The target is a YCII-related domain-containing protein from Fonsecaea.

Target sequence: MATAPPQKSEWLIVVHDLPDTADRRRELLPKHGEDRKNDPAGFWVFGGALLDEPALAGKPISMTGSCMLAYAESKEEILERLERDVLVTGKVWDWEKLQVYPFWRPARPSI

Starting minibinder: NVLQAALDAVAARGKFKDVKDVLRFAERIARKLGRKEFGSKSPEGKKKTEIFKEQVQELSLYQWMFYNN

Modelled complex:
């Protein structure tokens, strides 16, 4: 059966870090950030770090994972990008428990 | 809150050339604000400022990754 051409939609990604990976995440974060900047324009809608507790000035940050929203044609496209991420190949993200969900948001703000 | 003020100041600069540029600017902002917030003369204030600097650098990288110029 022929299908319509694939359409892009938003995908919510949640992944927690493997135990005892804080130093490795810190070491890899610069490369991770540069690679993200080189991804196709519009692919990453937003993202951020998951924290153990809310950030307070002067208290160490304990990052426990990541949350991202991607704009892609399929879950497979998401998985292909993530499997080569330095946080996966460097064994920071718990790949086996990666969560990827189709996602819909109310109208986007203009910014 | 001094953490938000630091992150806002980094964001207000706008474009950065690369990760090193982000980290250098974030460090400068964090040390300036941290010395005022935590005190510049006590060992405890200096330690909090170092933690704050690392905090601002890490969060500034996340901010930069998703900031669209």
């Amino acid at each position: 059966m022929a299908t319509a051409p694939p359409q892009k939609s938003e995908w919510l990604i949640v992944v927690h870090d493997l135990p005892d990976t804080a130093d490795r995440r810190r070491e890899l974060l610069p490369k991770h950030g540069e690679d993200r900047k080189n991804d196709p324009a519009g692919f990453w809608v937003f993202g951020g770090a998951l924290l153990d507790e809310p950030a307070l000035a002067g208290k160490p940050i304990s990052m426990t994972g990541s949350c991202m929203l991607a704009y892609a044609e399929s879950k497979e496209e998401i998985l292909e990008r993530l499997e080569r991420d330095v946080l996966v190949t460097g064994k920071v993200w718990d790949w086996e428990k990666l969560q990827v969900y189709p996602f819909w948001r109310p109208a986007r703000p203009s910014i | 809150n001094v953490l938000q003020a630091a992150l806002d100041a980094v964001a207000a600069r706008g474009k950065f050339k690369d990760v090193k540029d982000v980290l250098r600017f974030a460090e400068r902002i964090a040390r300036k604000l941290g010395r005022k917030e935590f005190g510049s003369k006590s060992p405890e204030g200096k330690k909090k400022t170092e933690i704050f600097k690392e905090q601002v650098q890490e969060l500034s990288l996340y901010q930069w990754m998703f900031y669209n110029n």

All structures and binding effects described here are inferred by computation, and none has been measured.

## Position 66

What happens when the binder takes the mutation Phe66Tyr?

The modelled interface improves. The starting design has no reliable placement on the target, whereas the mutant rests Tyr66, in its third helix, against the target's Arg36, Trp44, Phe46 and Gly47. A ring with a hydroxyl may suit this partly aromatic, partly polar patch. The mutant becomes the incumbent, the best design so far, on which further mutations are made.

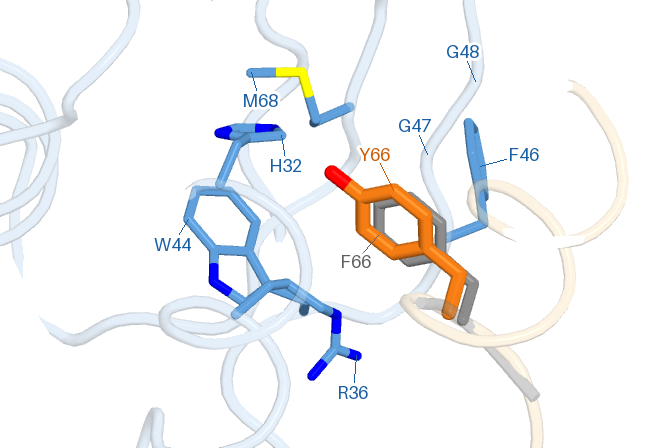
Phe66Tyr is shown with the old side chain gray, the new one orange, and target residues including Arg36, Trp44 and Phe46 blue. Throughout, dashed lines are the polar contacts of just the one model drawn; the text counts only contacts that most of the models share.

## Positions 2, 38 and 65

How do Val2Ile, Phe38Val and Met65Leu, one in each helix, fare together?

They come out behind in the prediction and are dropped. Phe38 lay against the target's Ala57, which Val2 only grazed, and Met65 against its His32, Gly33 and Arg36. The mutant cannot be placed with confidence, and no single mutation can be blamed.

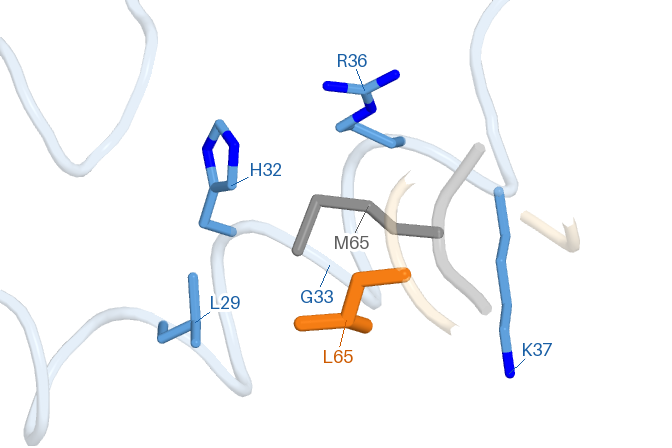
Met65Leu is shown near the target's His32, Gly33 and Arg36.

## Positions 62, 65 and 66

What do Tyr62Ser, Met65Pro and Tyr66Phe do in the third helix?

Predicted affinity is about level, so the incumbent stays. Ser62 keeps only Met63 of the tyrosine's target partners, Pro65 still meets His32 and Gly33, and Phe66 trades Arg36 for Met68. The binder's Glu58 gains the target's Ile61, while its Trp64 leaves the target's Lys37. The contacts do not explain why these losses cost so little.

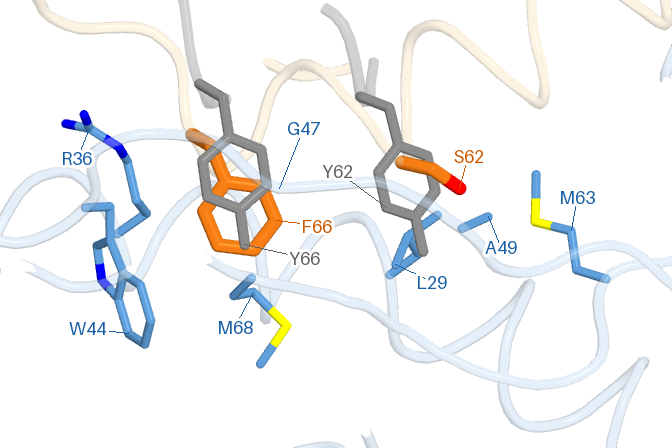
Tyr66Phe and Tyr62Ser appear with the target's Leu29, Arg36, Trp44 and Met63.

## Position 55

What comes of shortening a third-helix amide with Gln55Asn?

The mutant is predicted to bind more tightly and becomes the incumbent. Gln55 hydrogen-bonded to the backbone of a target loop at Leu56, Gly58 and Lys59; Asn55 does so at Leu56, Ala57, Lys59 and Ile61. The shorter side chain seems to fit this loop better. Elsewhere, binder Phe38 gains the target's Gly58, and binder Trp64 loses its backbone hydrogen bond to Lys37.

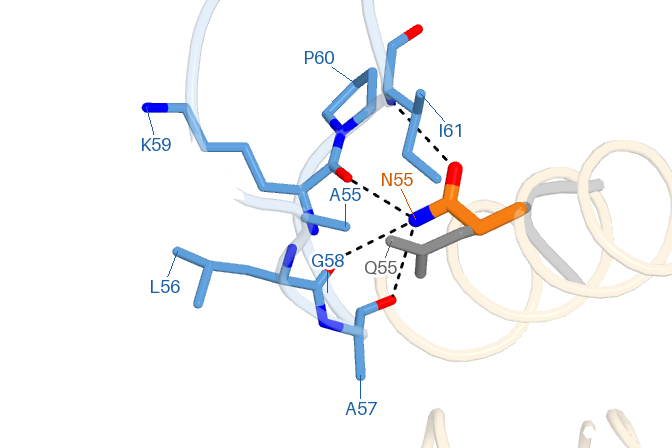
Gln55Asn is shown beside the target loop from Ala55 to Ile61.

## Position 66 again

What does Tyr66Phe do alone?

Predicted affinity falls sharply, and tyrosine stays. Tyr66 lay against the target's Arg36, Trp44, Phe46, Gly47 and Met68; without the hydroxyl, no dependable complex emerges. Since phenylalanine was tolerated in an earlier background with Ser62 and Pro65, the hydroxyl's value apparently depends on the surrounding sequence.

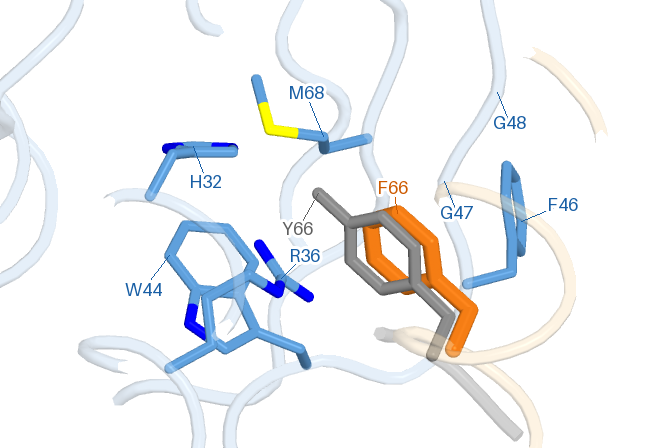
Tyr66Phe appears among the target's Arg36, Trp44, Phe46 and Met68.

## Positions 38, 65 and 69

How does the binder respond to Phe38Tyr, Met65Lys and Asn69Gln?

The modelled interface deteriorates severely, and none is kept. Phe38 touched the target's Ala57 and Gly58, Met65 its helix from Leu29 to Arg36, and the terminal Asn69 just brushed Lys37. The mutant has no settled position. Lysine near the target's positive Arg36 may be unfavorable, but its effect is not isolated.

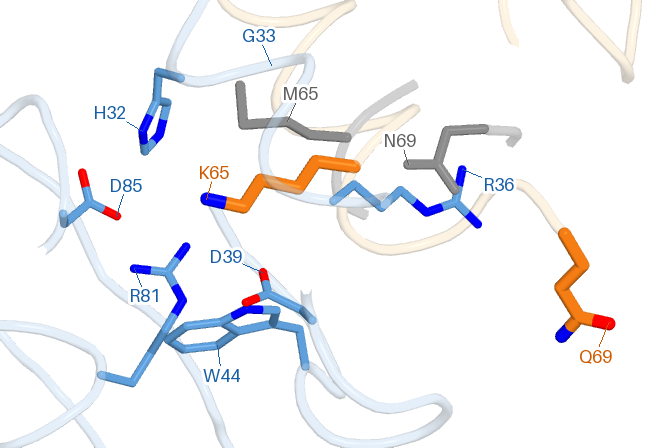
Met65Lys and Asn69Gln are drawn with target residues including His32, Gly33 and Arg36.

## Position 54

What follows when Glu54Gln removes a charge from the third helix?

Predicted affinity rises, and Gln54 is carried forward. Glu54 had no lasting target contact, while Gln54 leans on the target's Arg26; binder Glu58 meanwhile loses touch with Met63. The new packing may explain the gain, since charge alone would favor glutamate beside arginine.

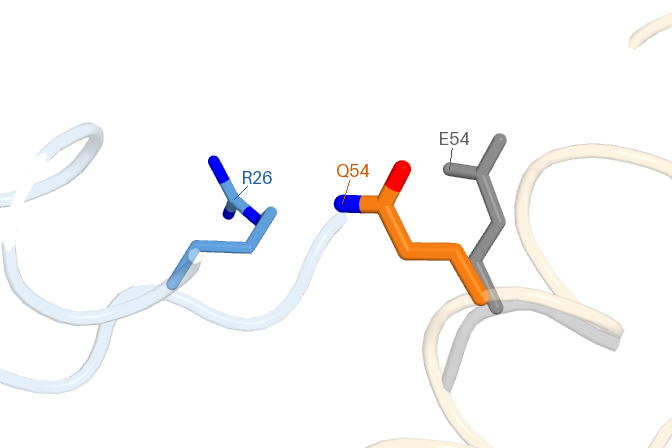
Glu54Gln is shown with the target's Arg26.

## Positions 19 and 48

What is the effect of Val19Thr in the second helix with Lys48Arg in the third?

The mutant is predicted to bind more weakly and is set aside. Thr19 keeps valine's contacts with the target's Pro30 and Glu34 and adds a hydrogen bond to Glu34. Arg48 only skims the target loop, as lysine did, but binder Ile51 loses Gly58 and Asn55 its bond to Ala57. A looser hold on that loop may outweigh the added bond.

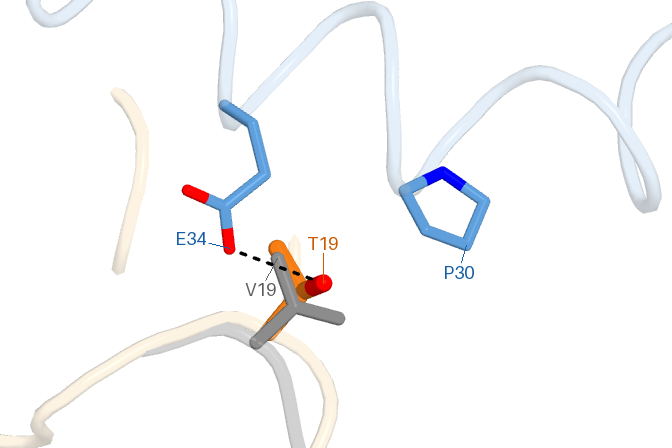
Val19Thr appears beside the target's Pro30 and Glu34.

## Position 38

How does Phe38Leu fare in the second helix?

It comes out behind in the prediction, so Phe38 remains. The ring reached the target's Ala57 and Gly58, whereas leucine makes no persistent contact. Reach or flatness probably matters here, beyond being hydrophobic.

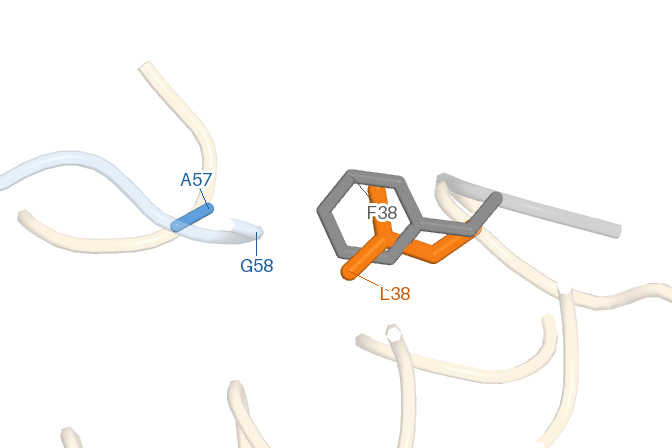
Phe38Leu is drawn with the target's Ala57 and Gly58.

## Position 51

What does Ile51Ser do in the third helix?

Predicted affinity falls steeply, and the incumbent stands. Ile51 covered the target's Gly58, Lys59 and Pro60; with serine, the binder finds no convincing placement. A small polar group presumably cannot replace that nonpolar surface.

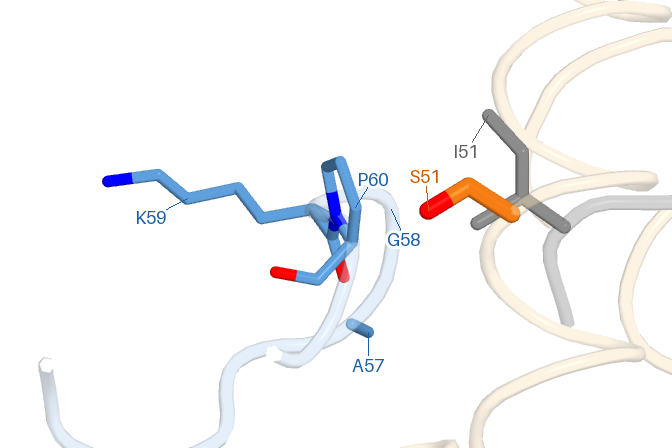
Ile51Ser is shown by the target's Gly58, Lys59 and Pro60.

## Positions 55, 58 and 62

What if the third helix takes Asn55Gln, Glu58Met and Tyr62Glu?

The mutant comes out far behind in the prediction and is discarded. Gln55 returns to its earlier bonding pattern, and Met58 exchanges a salt bridge with the target's Arg26 for contact with Met63. Glu62 pairs with the target's Arg25 but loses Leu29 and Gly48, while binder Trp64 leaves Glu34. Glutamine already did less well at 55, though each mutation may contribute.

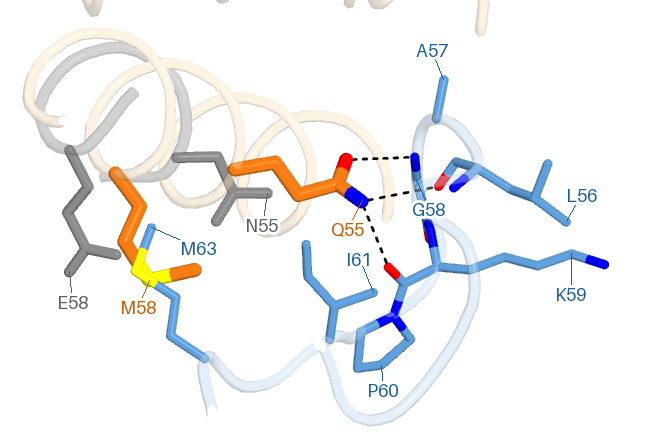
Asn55Gln and Glu58Met appear with the target's Leu56 to Ile61 and Met63.

## Position 61

What results from Leu61Val in the third helix?

The modelled interface deteriorates, and leucine is retained. Leu61 spanned the target's Leu29 and Pro30, but valine meets only Leu29, probably because it is shorter. Binder Asn55 also loses its hydrogen bond to the target's Ala57.

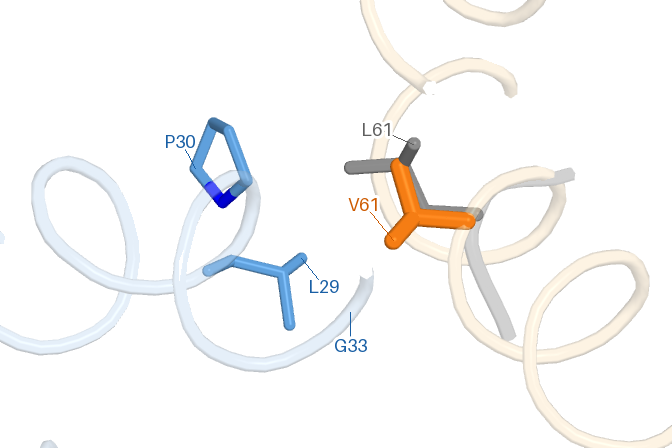
Leu61Val is shown near the target's Leu29, Pro30 and Gly33.

## Positions 58 and 60

How do Glu58Asp and Ser60Ala work out in the same helix?

The pair comes out ahead in the prediction and joins the incumbent. Asp58 preserves the salt bridge with the target's Arg26, and neither residue at 60 steadily touches the target. The contacts leave the gain unexplained; a less flexible acid or alanine's preference for helices could contribute.

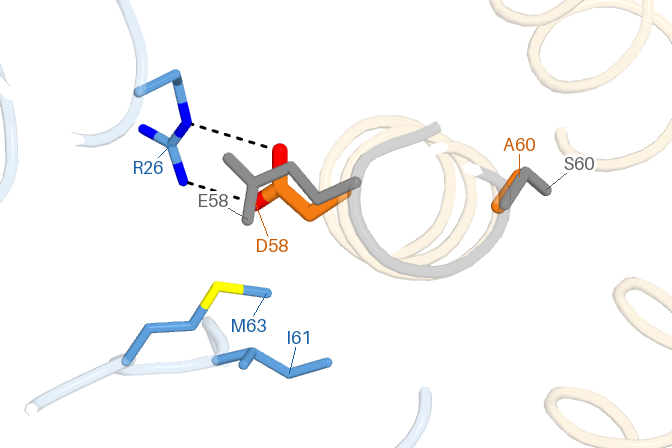
Glu58Asp and Ser60Ala are drawn with the target's Arg26, Ile61 and Met63.

## Position 54 again

With Asp58 in place, what does Gln54Glu do?

The mutant is predicted to bind more weakly, so Gln54 stays. Glutamine rested on the target's Arg26, which glutamate scarcely reaches. The neutral amide is thus preferred with either acid at binder position 58.

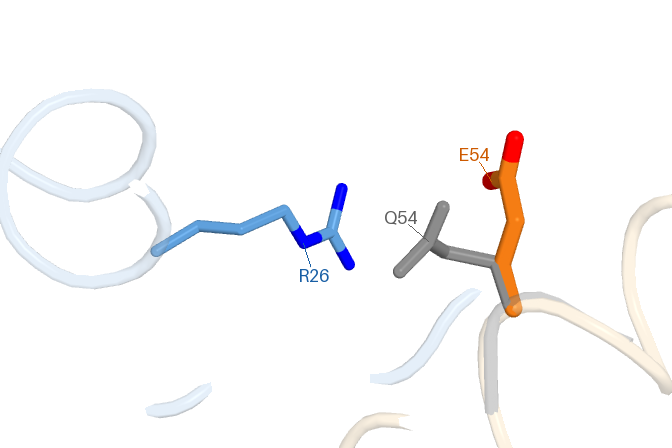
Gln54Glu appears beside the target's Arg26.

## Position 49

What is the effect of Thr49Val in the third helix?

Predicted affinity is essentially unchanged, and the incumbent keeps Thr49. Neither of these similarly shaped side chains makes lasting contact with the target, which probably explains the indifference.

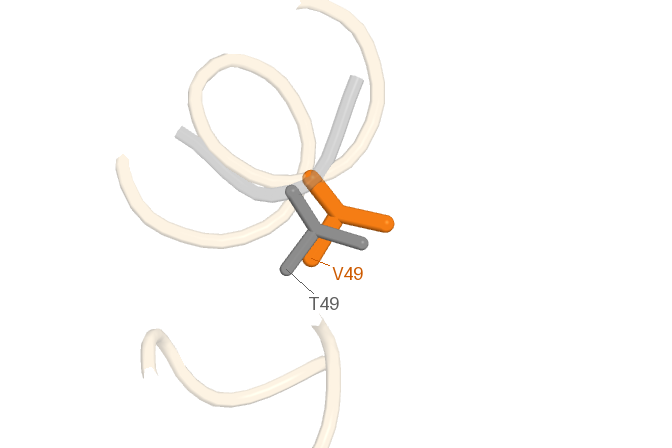
Thr49Val is shown with no target residue near enough to draw.

## Positions 19 and 51

What happens when Val19Arg accompanies Ile51Ser?

The modelled interface deteriorates greatly, and both are dropped. Val19 sat on the target's Pro30 and Glu34, and Ile51 on its loop; the mutant has no trustworthy bound arrangement. Ile51Ser did similar damage alone, so this says little about arginine.

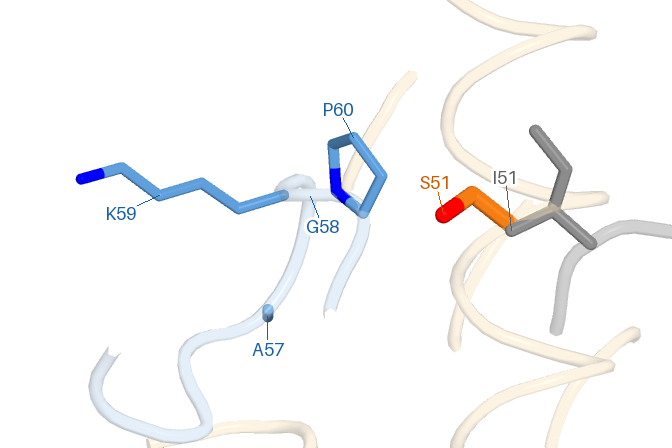
Ile51Ser is drawn with the target's Ala57 to Pro60.

## Position 65

How does Met65Tyr fare near the end of the third helix?

It is predicted to bind much more weakly, and Met65 remains. Tyrosine gains packing and a hydrogen bond at the target's Pro30, but no longer packs against His32 or Arg36. Binder Trp64 loses the target's Gly33 and Glu34, and binder Lys17 its backbone bond to Lys37. The rigid ring may displace neighbors that flexible methionine accommodates.

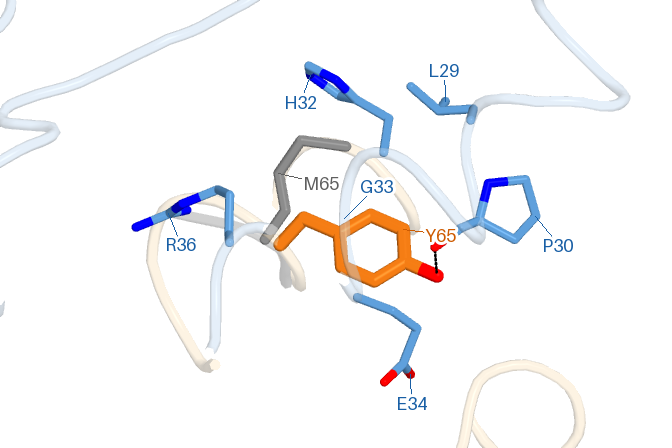
Met65Tyr appears with the target's Pro30, His32, Gly33 and Arg36.

## Positions 22, 36 and 68

What do Val22Leu, Lys36Glu and Asn68Leu do together?

Predicted affinity rises, and all are kept. Second-helix positions 22 and 36 have no stable target contact before or after. Leu68, in the binder's tail, makes a backbone hydrogen bond to the target's Lys37 that Asn68 lacked. Binder Trp64 gains one too, while Lys17 and Val19 lose theirs to the target's Lys37 and Glu34, respectively. No single mutation can be credited.

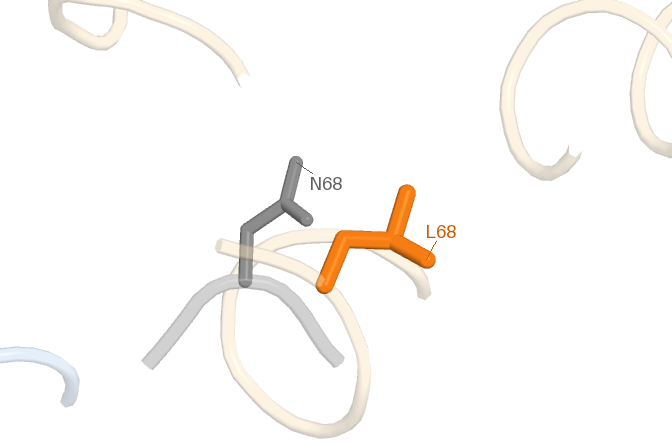
Asn68Leu is shown without target residues, none being close enough to draw.

## The resulting design

This last mutant is the best overall, and is predicted to bind far more tightly than the starting design. It carries Val22Leu, Lys36Glu, Glu54Gln, Gln55Asn, Glu58Asp, Ser60Ala, Phe66Tyr and Asn68Leu.

Final sequence: NVLQAALDAVAARGKFKDVKDLLRFAERIARKLGREEFGSKSPEGKKKTEIFKQNVQDLALYQWMYYLN

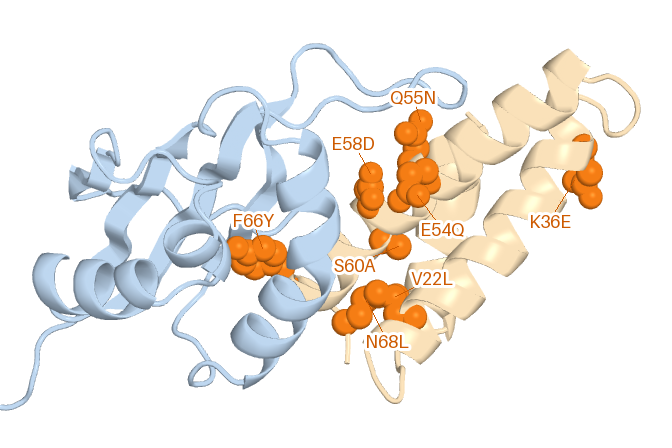
The final complex shows the target in pale blue, the binder in pale orange, and side chains that differ from the start as orange spheres.

What does this target want from a binder?

Along the target loop from Ala55 to Ile61, the predictions favor a short amide, Asn55, bonding to the backbone, surrounded by the binder's large nonpolar Phe38 and Ile51. At the target's Arg26, they favor neutral Gln54 alongside an acid at binder position 58.

Across the target's Leu29 to Lys37, the favored binder presents hydrophobic Val19, Leu61, Trp64 and flexible Met65. Its Tyr62 and Tyr66 combine ring packing with hydrogen bonds to the target's Arg25 and Arg36, respectively, although one combined replacement of positions 62, 65 and 66 is tolerated.

The predictions disfavor smaller side chains at binder positions 38, 51 and 61, glutamate at 54, glutamine at 55, tyrosine at 65 and removing the Tyr66 hydroxyl alone. They also weigh against adding a hydrogen bond or salt bridge at the expense of existing packing.